# Tuning a minibinder against a bacterial beta-barrel domain

Our starting design is a 63-residue minibinder with four strands. It sits against a TonB-dependent receptor-like beta-barrel domain-containing protein from Sorangium cellulosum.

Target sequence: MTLQPSVALGWRFAEWGSLYYRNAISFFNLKDLRWIGVIDVNAAVLGIHHRELTLELGPSLDVFAVPLCADTWCQREHGLAPALHLGATLSPAPESRLRGRGTVHAAYIPGIAWSGISISIAVEGVYRF

Starting design: MELEKYYPPFELRILMFKKKDGNQDIYIFIITINADGSSQTTIVITIKIDDDGDVEIKIDISN

The two are predicted to dock like this:
């Protein structure tokens, strides 16, 4: 069972550069299945290509819904969170469709009653069609 | 135009939230660890600091 589906659609506008949209949805379970948080990442990413390496950076607008509990009460904070997405993708061979990617993603989460930040680090496998 | 599909075998996420509640500041840290998309470990740390400087800490861990 996968909890983090993601897809990207892009356009290579130059030999050195690409621009693409990345969507990724993260779920996390805070207590049991009754308290599930979600962050939906929508990033506009500039890819900088050099040999087998692609560096990735761009802004994201995240849609979040996070339940927060203090003592005897809980509140679901929801809304839009501005974010920054950084990544690096490396191909093990020039012809390989399979690539490895590491990412760092940081978001400011303004809430109704709470304010917060989210930082995530991921290692991903990437298949290019 | 390129289409890419991502399979995240590992993700670490740290969320920190803050709220002022009357005479207290309340911080909640949520740390999630996903491996292969089939299991998730969640650590929730709640810290309460009142105006007098008294501190209360609670840690919950779930799988």
């Amino acid at each position: 069972m996968t909890l983090q589906p993601s897809v990207a659609l892009g356009w290579r506008f130059a030999e050195w550069g690409s621009l693409y949209y990345r969507n990724a949805i993260s779920f996390f379970n805070l207590k049991d299945l009754r308290w599930i948080g979600v962050i939906d990442v929508n990033a506009a990413v500039l890819g900088i290509h050099h040999r087998e390496l692609t560096l990735e950076l761009g802004p994201s607008l995240d849609v979040f819904a996070v339940p927060l509990c203090a003592d005897t009460w809980c509140q679901r904070e929801h809304g839009l969170a501005p974010a920054l997405h950084l990544g690096a993708t490396l191909s093990p061979a020039p012809e390989s469709r399979l690539r490895g990617r590491g990412t760092v993603h940081a978001a400011y989460i303004p809430g109704i009653a709470w304010s917060g930040i989210s930082i995530s680090i991921a290692v991903e496998g990437v298949y290019r069609f | 135009m390129e289409l890419e599909k991502y399979y995240p075998p590992f993700e670490l996420r740290i969320l920190m939230f803050k709220k002022k509640d009357g005479n207290q500041d309340i911080y909640i840290f949520i740390i999630t660890i996903n491996a292969d998309g089939s299991s998730q470990t969640t650590i929730v740390i709640t810290i309460k600091i009142d105006d007098d400087g008294d501190v209360e800490i609670k840690i919950d861990i779930s799988n």

The binder's long first strand pairs, backbone to backbone, with the target strand running from S115 to Y127. Binder F17, I26 and I28 gather around target W114, while binder I30, T32, Q40 and T42 meet the target between F27 and L30. From here on, target residues are labelled as such, and all others belong to the binder.

Every structure here is computed, so every effect on binding is a prediction rather than a measurement.

## Step 1: K18R/N34Q

Q: K18 pairs with the backbone of target S115, and N34, on the second strand, grazes target Q4 and F27. Which way does binding move with K18R/N34Q?

A: Nowhere; the prediction stays flat. R18 keeps the backbone bond, which needs no particular side chain, and Q34 remains peripheral. The starting design stays the current lead.

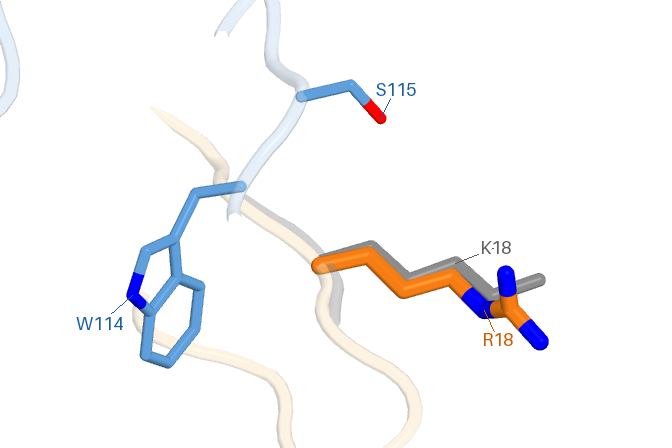
K18R beside target W114 and S115, with the old side chain gray, the new one orange and target residues blue. Throughout, dashed lines are the polar contacts of just the one model drawn; a bond that most other predictions lack is treated as absent in the text.

## Step 2: S62T

Q: S62, on the fourth strand, brushes target N29, L30 and K31. I need a binder at least as good as the current lead. Does S62T clear that bar?

A: Yes, it is predicted to match the lead, though ties are not carried forward. Threonine adds a methyl group and a faint touch on target D32, probably too little to matter.

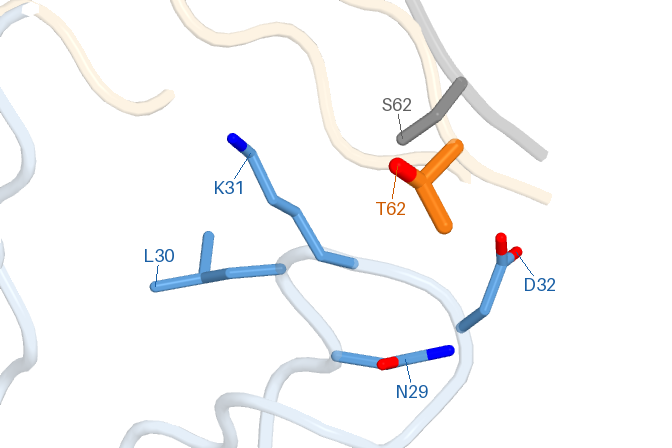
S62T near target N29, L30, K31 and D32.

## Step 3: P8H/I30L

Q: P8 has no lasting target contact, and I30 rests on target L30. Would you say P8H/I30L pushes affinity up or down?

A: Neither, by the prediction. H8 hydrogen-bonds to target R22 and E124, and binder L30 additionally reaches target F28. The new polar bonds may only repay the cost of displacing water.

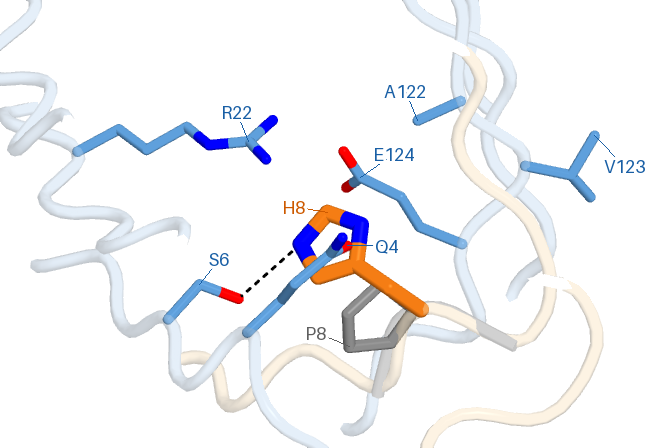
P8H with target R22, E124 and their neighbours.

## Step 4: E4Y

Q: E4, early in the first strand, forms a salt bridge with target R101 and leans on target V126. How would you characterise the outcome of E4Y?

A: Predicted binding improves, making this the current lead. Y4 lies against target A8, Y20, V126 and R128. Backbone bonds also appear from Y4 to target A8 and from Y6 to target S6, so this stretch now pairs along both edges. That fit plausibly outweighs the lost salt bridge.

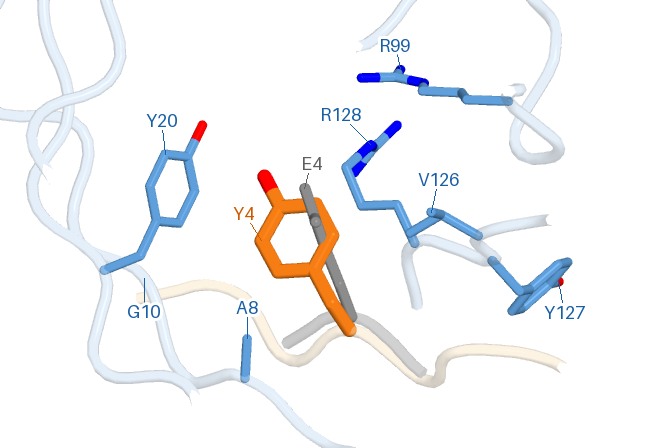
E4Y among target A8, Y20, V126 and R128.

## Step 5: Y4E/N34V

Q: Y4 occupies that new niche, and N34 now touches target Q4. Does Y4E/N34V compromise recognition of the target?

A: Yes, modelled recognition suffers. E4 regains its salt bridge and keeps the backbone bond to target A8, but leaves target Y20, while Y6 loses its bond to target S6. Given step 4, glutamate is the likelier cause, although V34 also lets go of target Q4.

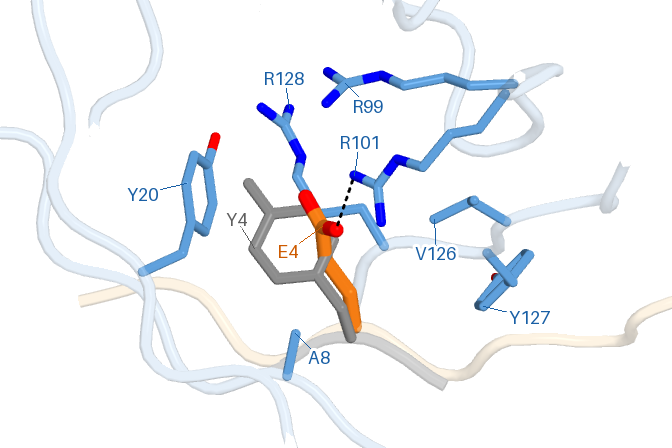
Y4E with target A8, Y20, R101 and V126.

## Step 6: Y4R/K18R/S39N

Q: Y4 touches target Y20 and V126, K18 pairs with target S115, and loop residue S39 skims target T2. Where does Y4R/K18R/S39N take binding?

A: Predicted binding stays level. R4 keeps those contacts, hydrogen-bonds to target Y20 and forms a salt bridge with target E56, though it approaches the target's positive R99. Its long side chain seems able to stand in for the ring.

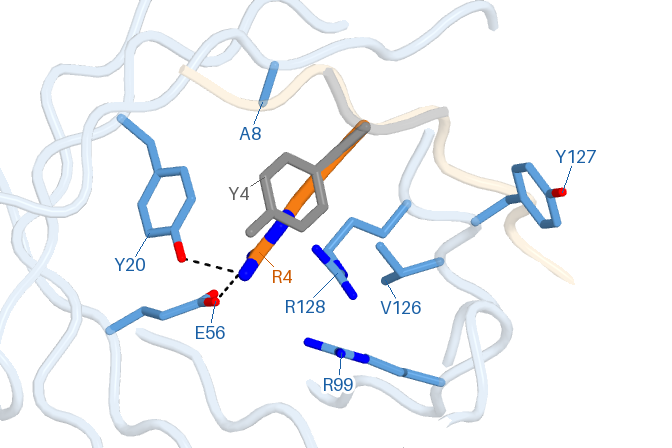
Y4R near target Y20, E56, R99 and V126.

## Step 7: E2L/Y4N

Q: E2 and Y4 pair with target G10 and A8 respectively, and both touch target R128. Does E2L/Y4N at least equal the current lead?

A: Yes, the prediction is a tie. Both backbone bonds survive, N4 hydrogen-bonds to target R128, and L2 covers target Y20. Leucine may be compensating for the missing ring, or position 4 may mainly benefit from not being glutamate.

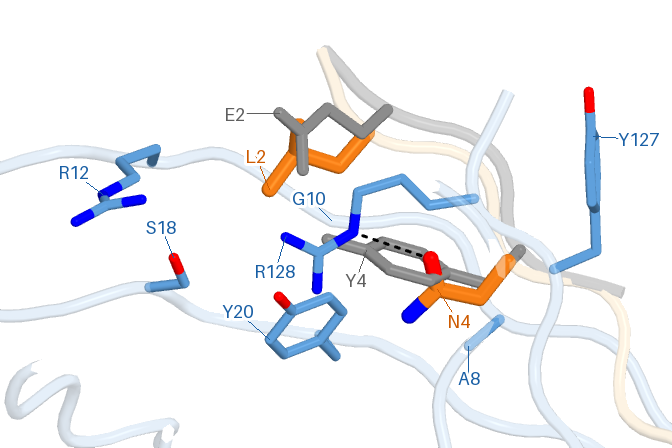
E2L/Y4N beside target A8, G10, Y20 and R128.

## Step 8: Y7F/F17S/V44T

Q: Y7 lies on target G125 and Y127, F17 nestles among target V66, L68, I109 and W114, and V44 grazes target L30. Do you expect Y7F/F17S/V44T to raise or lower affinity?

A: Neither, the prediction suggests. Little S17 retains only target W114, and T44 makes no persistent contact, but F7 adds target L98 and V126. Gains and losses may cancel, or F17 may matter less than its contacts imply.

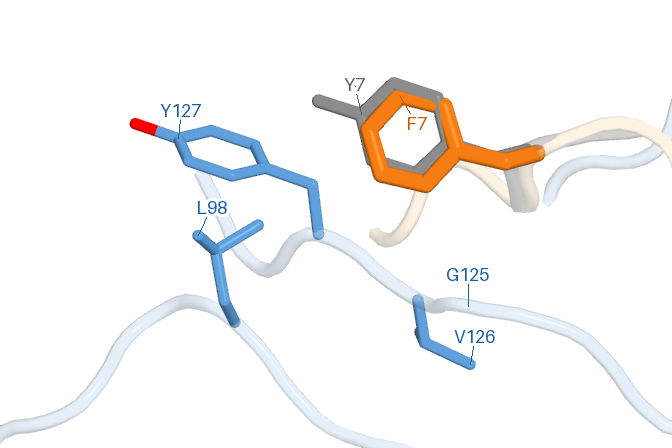
Y7F against target L98, G125, V126 and Y127.

## Step 9: K18E/K48E

Q: K18 pairs with target S115, while K48, on the third strand, forms a salt bridge with target D71. What is the outcome of reversing both charges with K18E/K48E?

A: Computed binding is unchanged. E18 keeps the backbone bond, and E48 now faces a like charge. Either the bridge is worth little, or new hydrogen bonds from K20 to target G111 and A113 offset its loss.

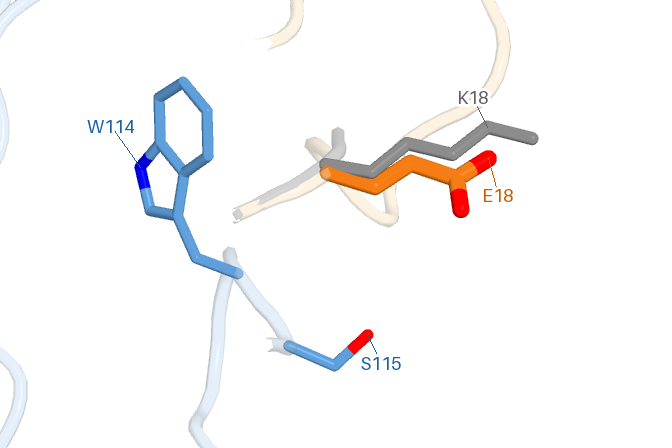
K18E next to target W114 and S115.

## Step 10: K5R

Q: K5 pairs with target Y127 and rests against target F129. Does K5R compromise recognition?

A: No, predicted recognition is unaffected. Arginine makes the same contacts, as one might expect when one long, positive side chain replaces another.

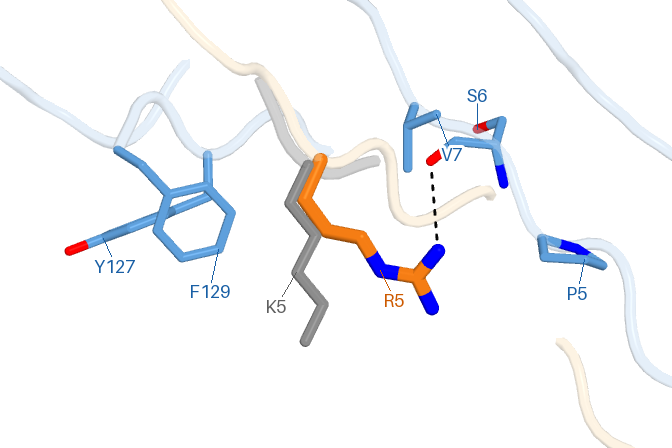
K5R with target Y127 and F129.

## Step 11: E2D/E11D

Q: E2 meets target G10 and R128. E11 hydrogen-bonds to target Q4 and touches target S120 and A122. Which way does binding move with E2D/E11D?

A: It holds steady in the prediction. The shorter acids keep all those partners except target S120, suggesting that glutamate's extra reach contributes little at either position.

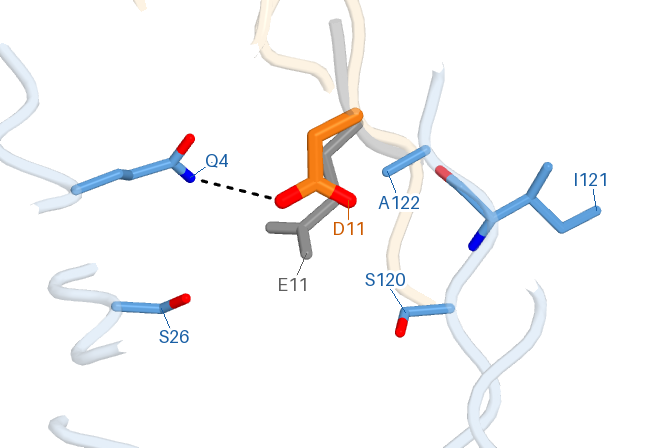
E11D near target Q4, S120 and A122.

## Step 12: L3E/K48M

Q: L3 holds target F129 through both backbone and side chain, and K48 bridges to target D71. Is L3E/K48M at least as good as the current lead?

A: No, it is predicted to fall short. The strand's tip slips by one residue: E3 takes over Y4's bond to target A8 and forms salt bridges with target R101 and R128. M48 still touches target D71. Since step 9 tolerates losing the K48 bridge, replacing the hydrophobic L3 with an acid is the likelier problem.

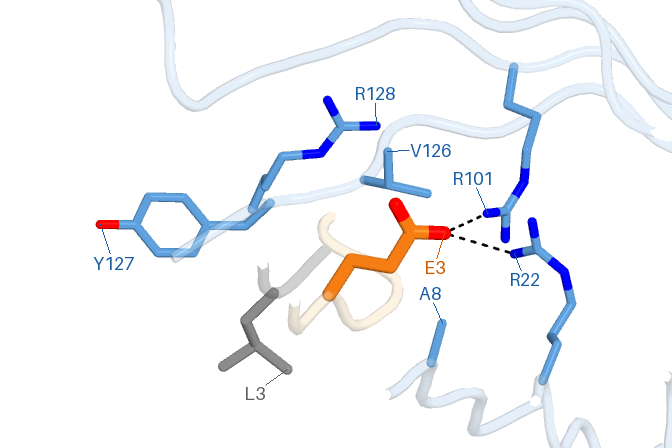
L3E, with the old binder laid onto the new pose, near target A8, R101 and R128.

## Step 13: K5V/P9L

Q: K5 contacts target Y127 and F129, and P9 sits against target Q4 and E124. In your opinion, does K5V/P9L push affinity up or down?

A: Up, by the prediction, and this becomes the current lead. V5 keeps lysine's contacts, while binder L9 gains a backbone bond to target V123. Proline lacks the amide hydrogen that leucine can donate, and valine favors strands, so either mutation could be improving the pairing.

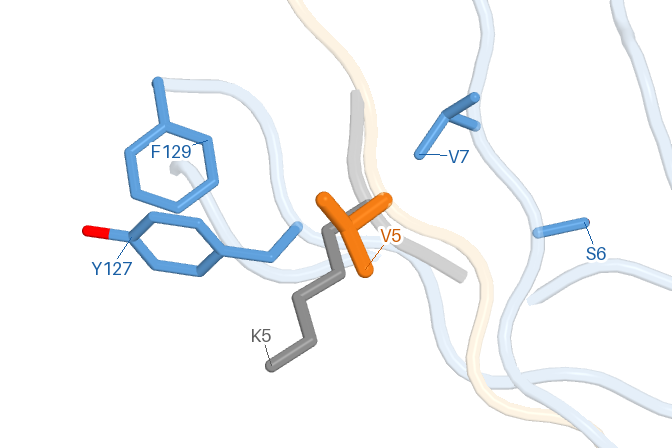
K5V beside target S6, V7, Y127 and F129.

## Step 14: Y6I/E11Q/Q24D

Q: Y6 spreads over a patch including target R22, R101, E124 and V126. E11 touches target L3 and A122, and loop residue Q24 has no regular partner. How would you characterise Y6I/E11Q/Q24D?

A: Modelled binding improves, and all three mutations join the current lead. I6 keeps target R22, E124 and V126 in a smaller footprint, while contacts at 11 and 24 are unchanged. Farther along, K20 bonds to target G111 and A113. Isoleucine's preference for strands may help, but the credit cannot be separated.

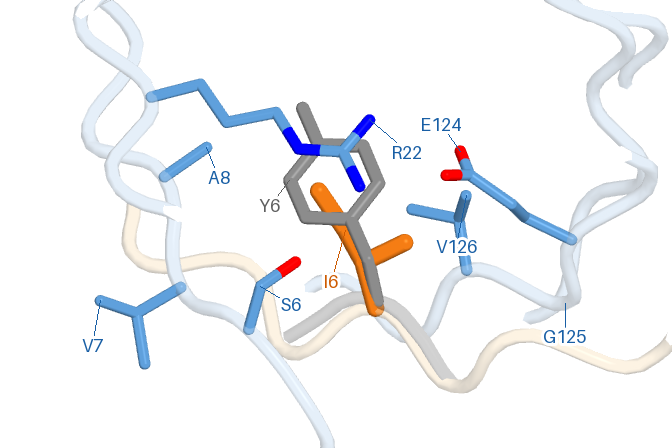
Y6I among target S6, R22, E124 and V126.

## Step 15: M1P/F17Y/S39V

Q: M1 lies on target L9 and W11, F17 fills the hydrophobic patch by target W114, and S39 brushes target M1 and T2. Does M1P/F17Y/S39V compromise recognition?

A: Yes, predicted recognition weakens. P1 loses target L9, V39 makes no lasting contact, and K20 releases target G111 and A113. Y17 keeps phenylalanine's partners, but its hydroxyl may be unwelcome in such greasy surroundings.

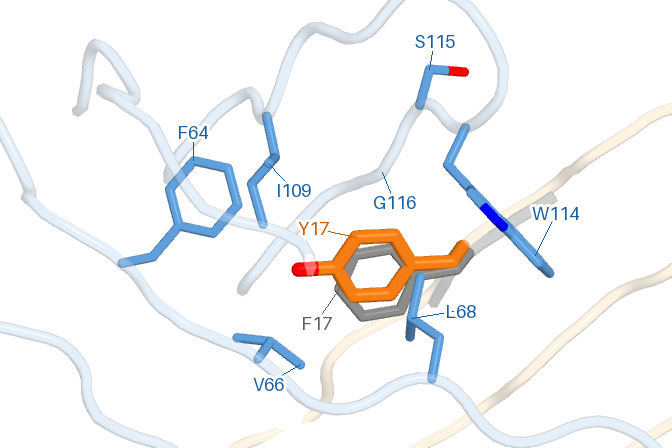
F17Y with target V66, L68, I109 and W114.

## Step 16: M1P/F17Y

Q: M1 and F17 start from those same contacts, and this time S39 stays. Which way does binding move with M1P/F17Y?

A: Downward again in the prediction. The same contacts disappear at positions 1 and 20, so the decline does not require S39V. Either remaining mutation could be responsible.

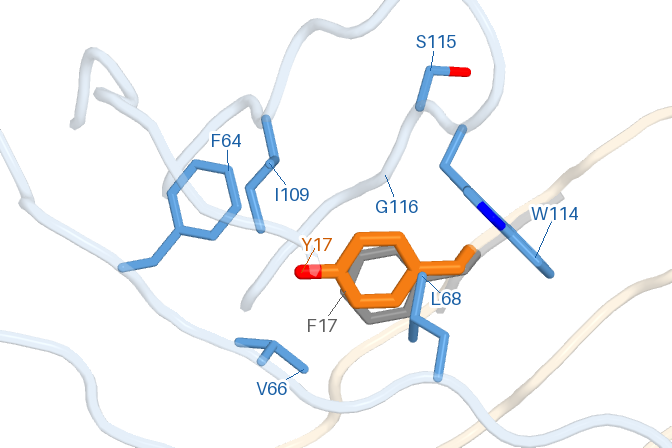
F17Y near target F64, V66, L68, I109 and W114.

## Step 17: I6W/K19M/S38K

Q: I6 touches target R22, E124 and V126, K19 leans on target W114, and S38 skims target T2. Does I6W/K19M/S38K measure up to the current lead?

A: No, its predicted binding is weaker. W6 covers more surface and hydrogen-bonds to target E124, M19 adds target W73, and K38 stays marginal. However, Y7 loses target P5, and P8 and Q11 lose target L3. The bulky tryptophan may be nudging the target's N-terminal segment away.

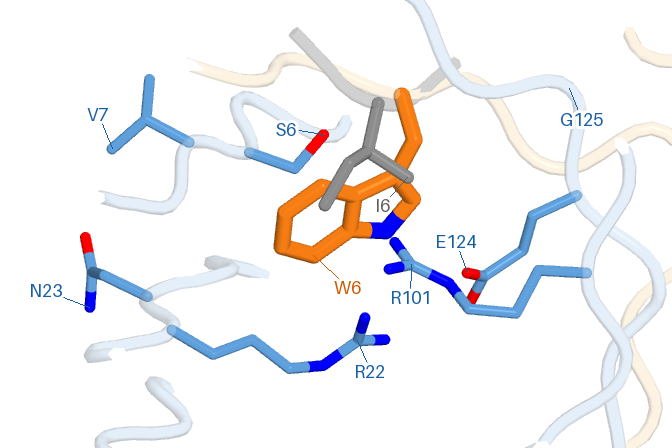
I6W among target S6, R22, R101 and E124.

## Step 18: T46S

Q: T46, on the third strand, has no consistent contact with the target. Would you expect T46S to send affinity up or down?

A: Down, according to the prediction. S46 gains a contact with target A70, while K20 again loses target G111 and A113. The local contacts do not explain the drop; perhaps branched threonine supports the binder's sheet better.

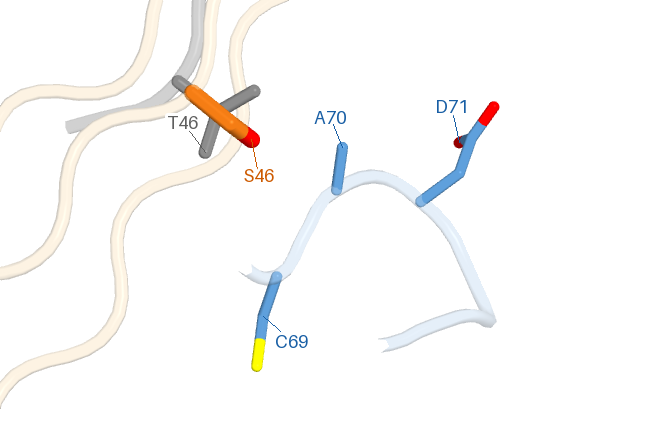
T46S beside target C69, A70 and D71.

## Step 19: L15M/F17Y

Q: L15 rests on target F28 and S118, near F17's patch around target W114. What is the binding outcome of L15M/F17Y?

A: Predicted binding is impaired. M15 adds target I39 and Y17 keeps the patch, but R13 loses its hydrogen bond to target S26, and K20 loses those to target G111 and A113. Every variant carrying F17Y fares worse, which casts suspicion on the hydroxyl, although that mutation is never tested alone.

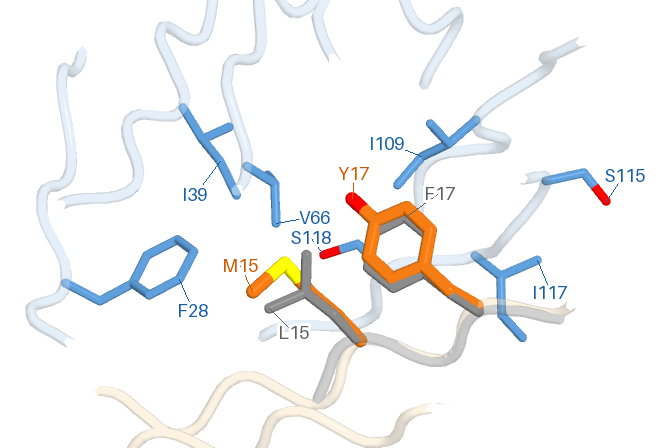
L15M/F17Y with target F28, I39, V66, I109 and S118.

## What this target wants

The best design comes from step 14 and carries E4Y/K5V/Y6I/P9L/E11Q/Q24D. It is predicted to bind far better than the start, with a confidently modelled interface.

Final design: MELYVIYPLFQLRILMFKKKDGNDDIYIFIITINADGSSQTTIVITIKIDDDGDVEIKIDISN

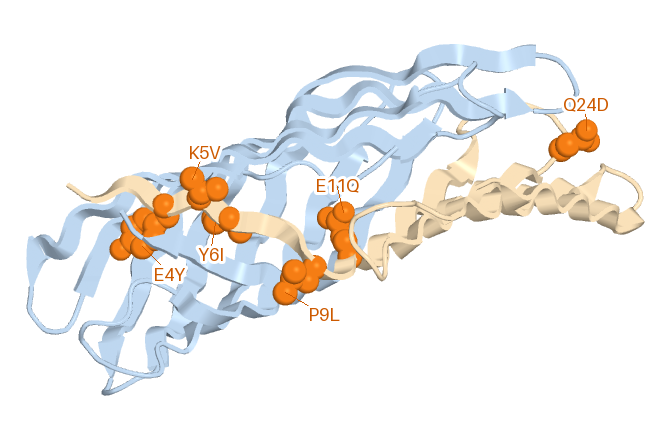
The final complex, with the target pale blue, the binder pale orange and side chains that differ from the start as orange spheres.

The predictions favor a long, regular first strand that pairs with the target from S115 to F129, and whose opening stretch also pairs with target S6, A8 and G10. Along it, they favor a hydrophobic L3, tyrosine over glutamate at 4, branched V5 and I6, and leucine in place of proline at 9, though the last three arrive alongside other mutations. Arginine and asparagine also serve at 4 in the combinations tried, and position 18 accepts either charge.

Farther along, the best model places L15, I30 and T32 on target F28, gathers the nonpolar F17, I26 and I28 around target W114, and keeps threonine at 46. K20's bonds to the target's G111 and A113 vanish in several weaker variants, but gaining them does not guarantee improvement.

The predictions argue against glutamate at 4 and serine at 46 and, less certainly, against glutamate at 3, tryptophan at 6, tyrosine at 17 and proline at 1. Extra contacts and salt bridges are unreliable guides here: the favored side chains seem to be those that keep the strands well paired.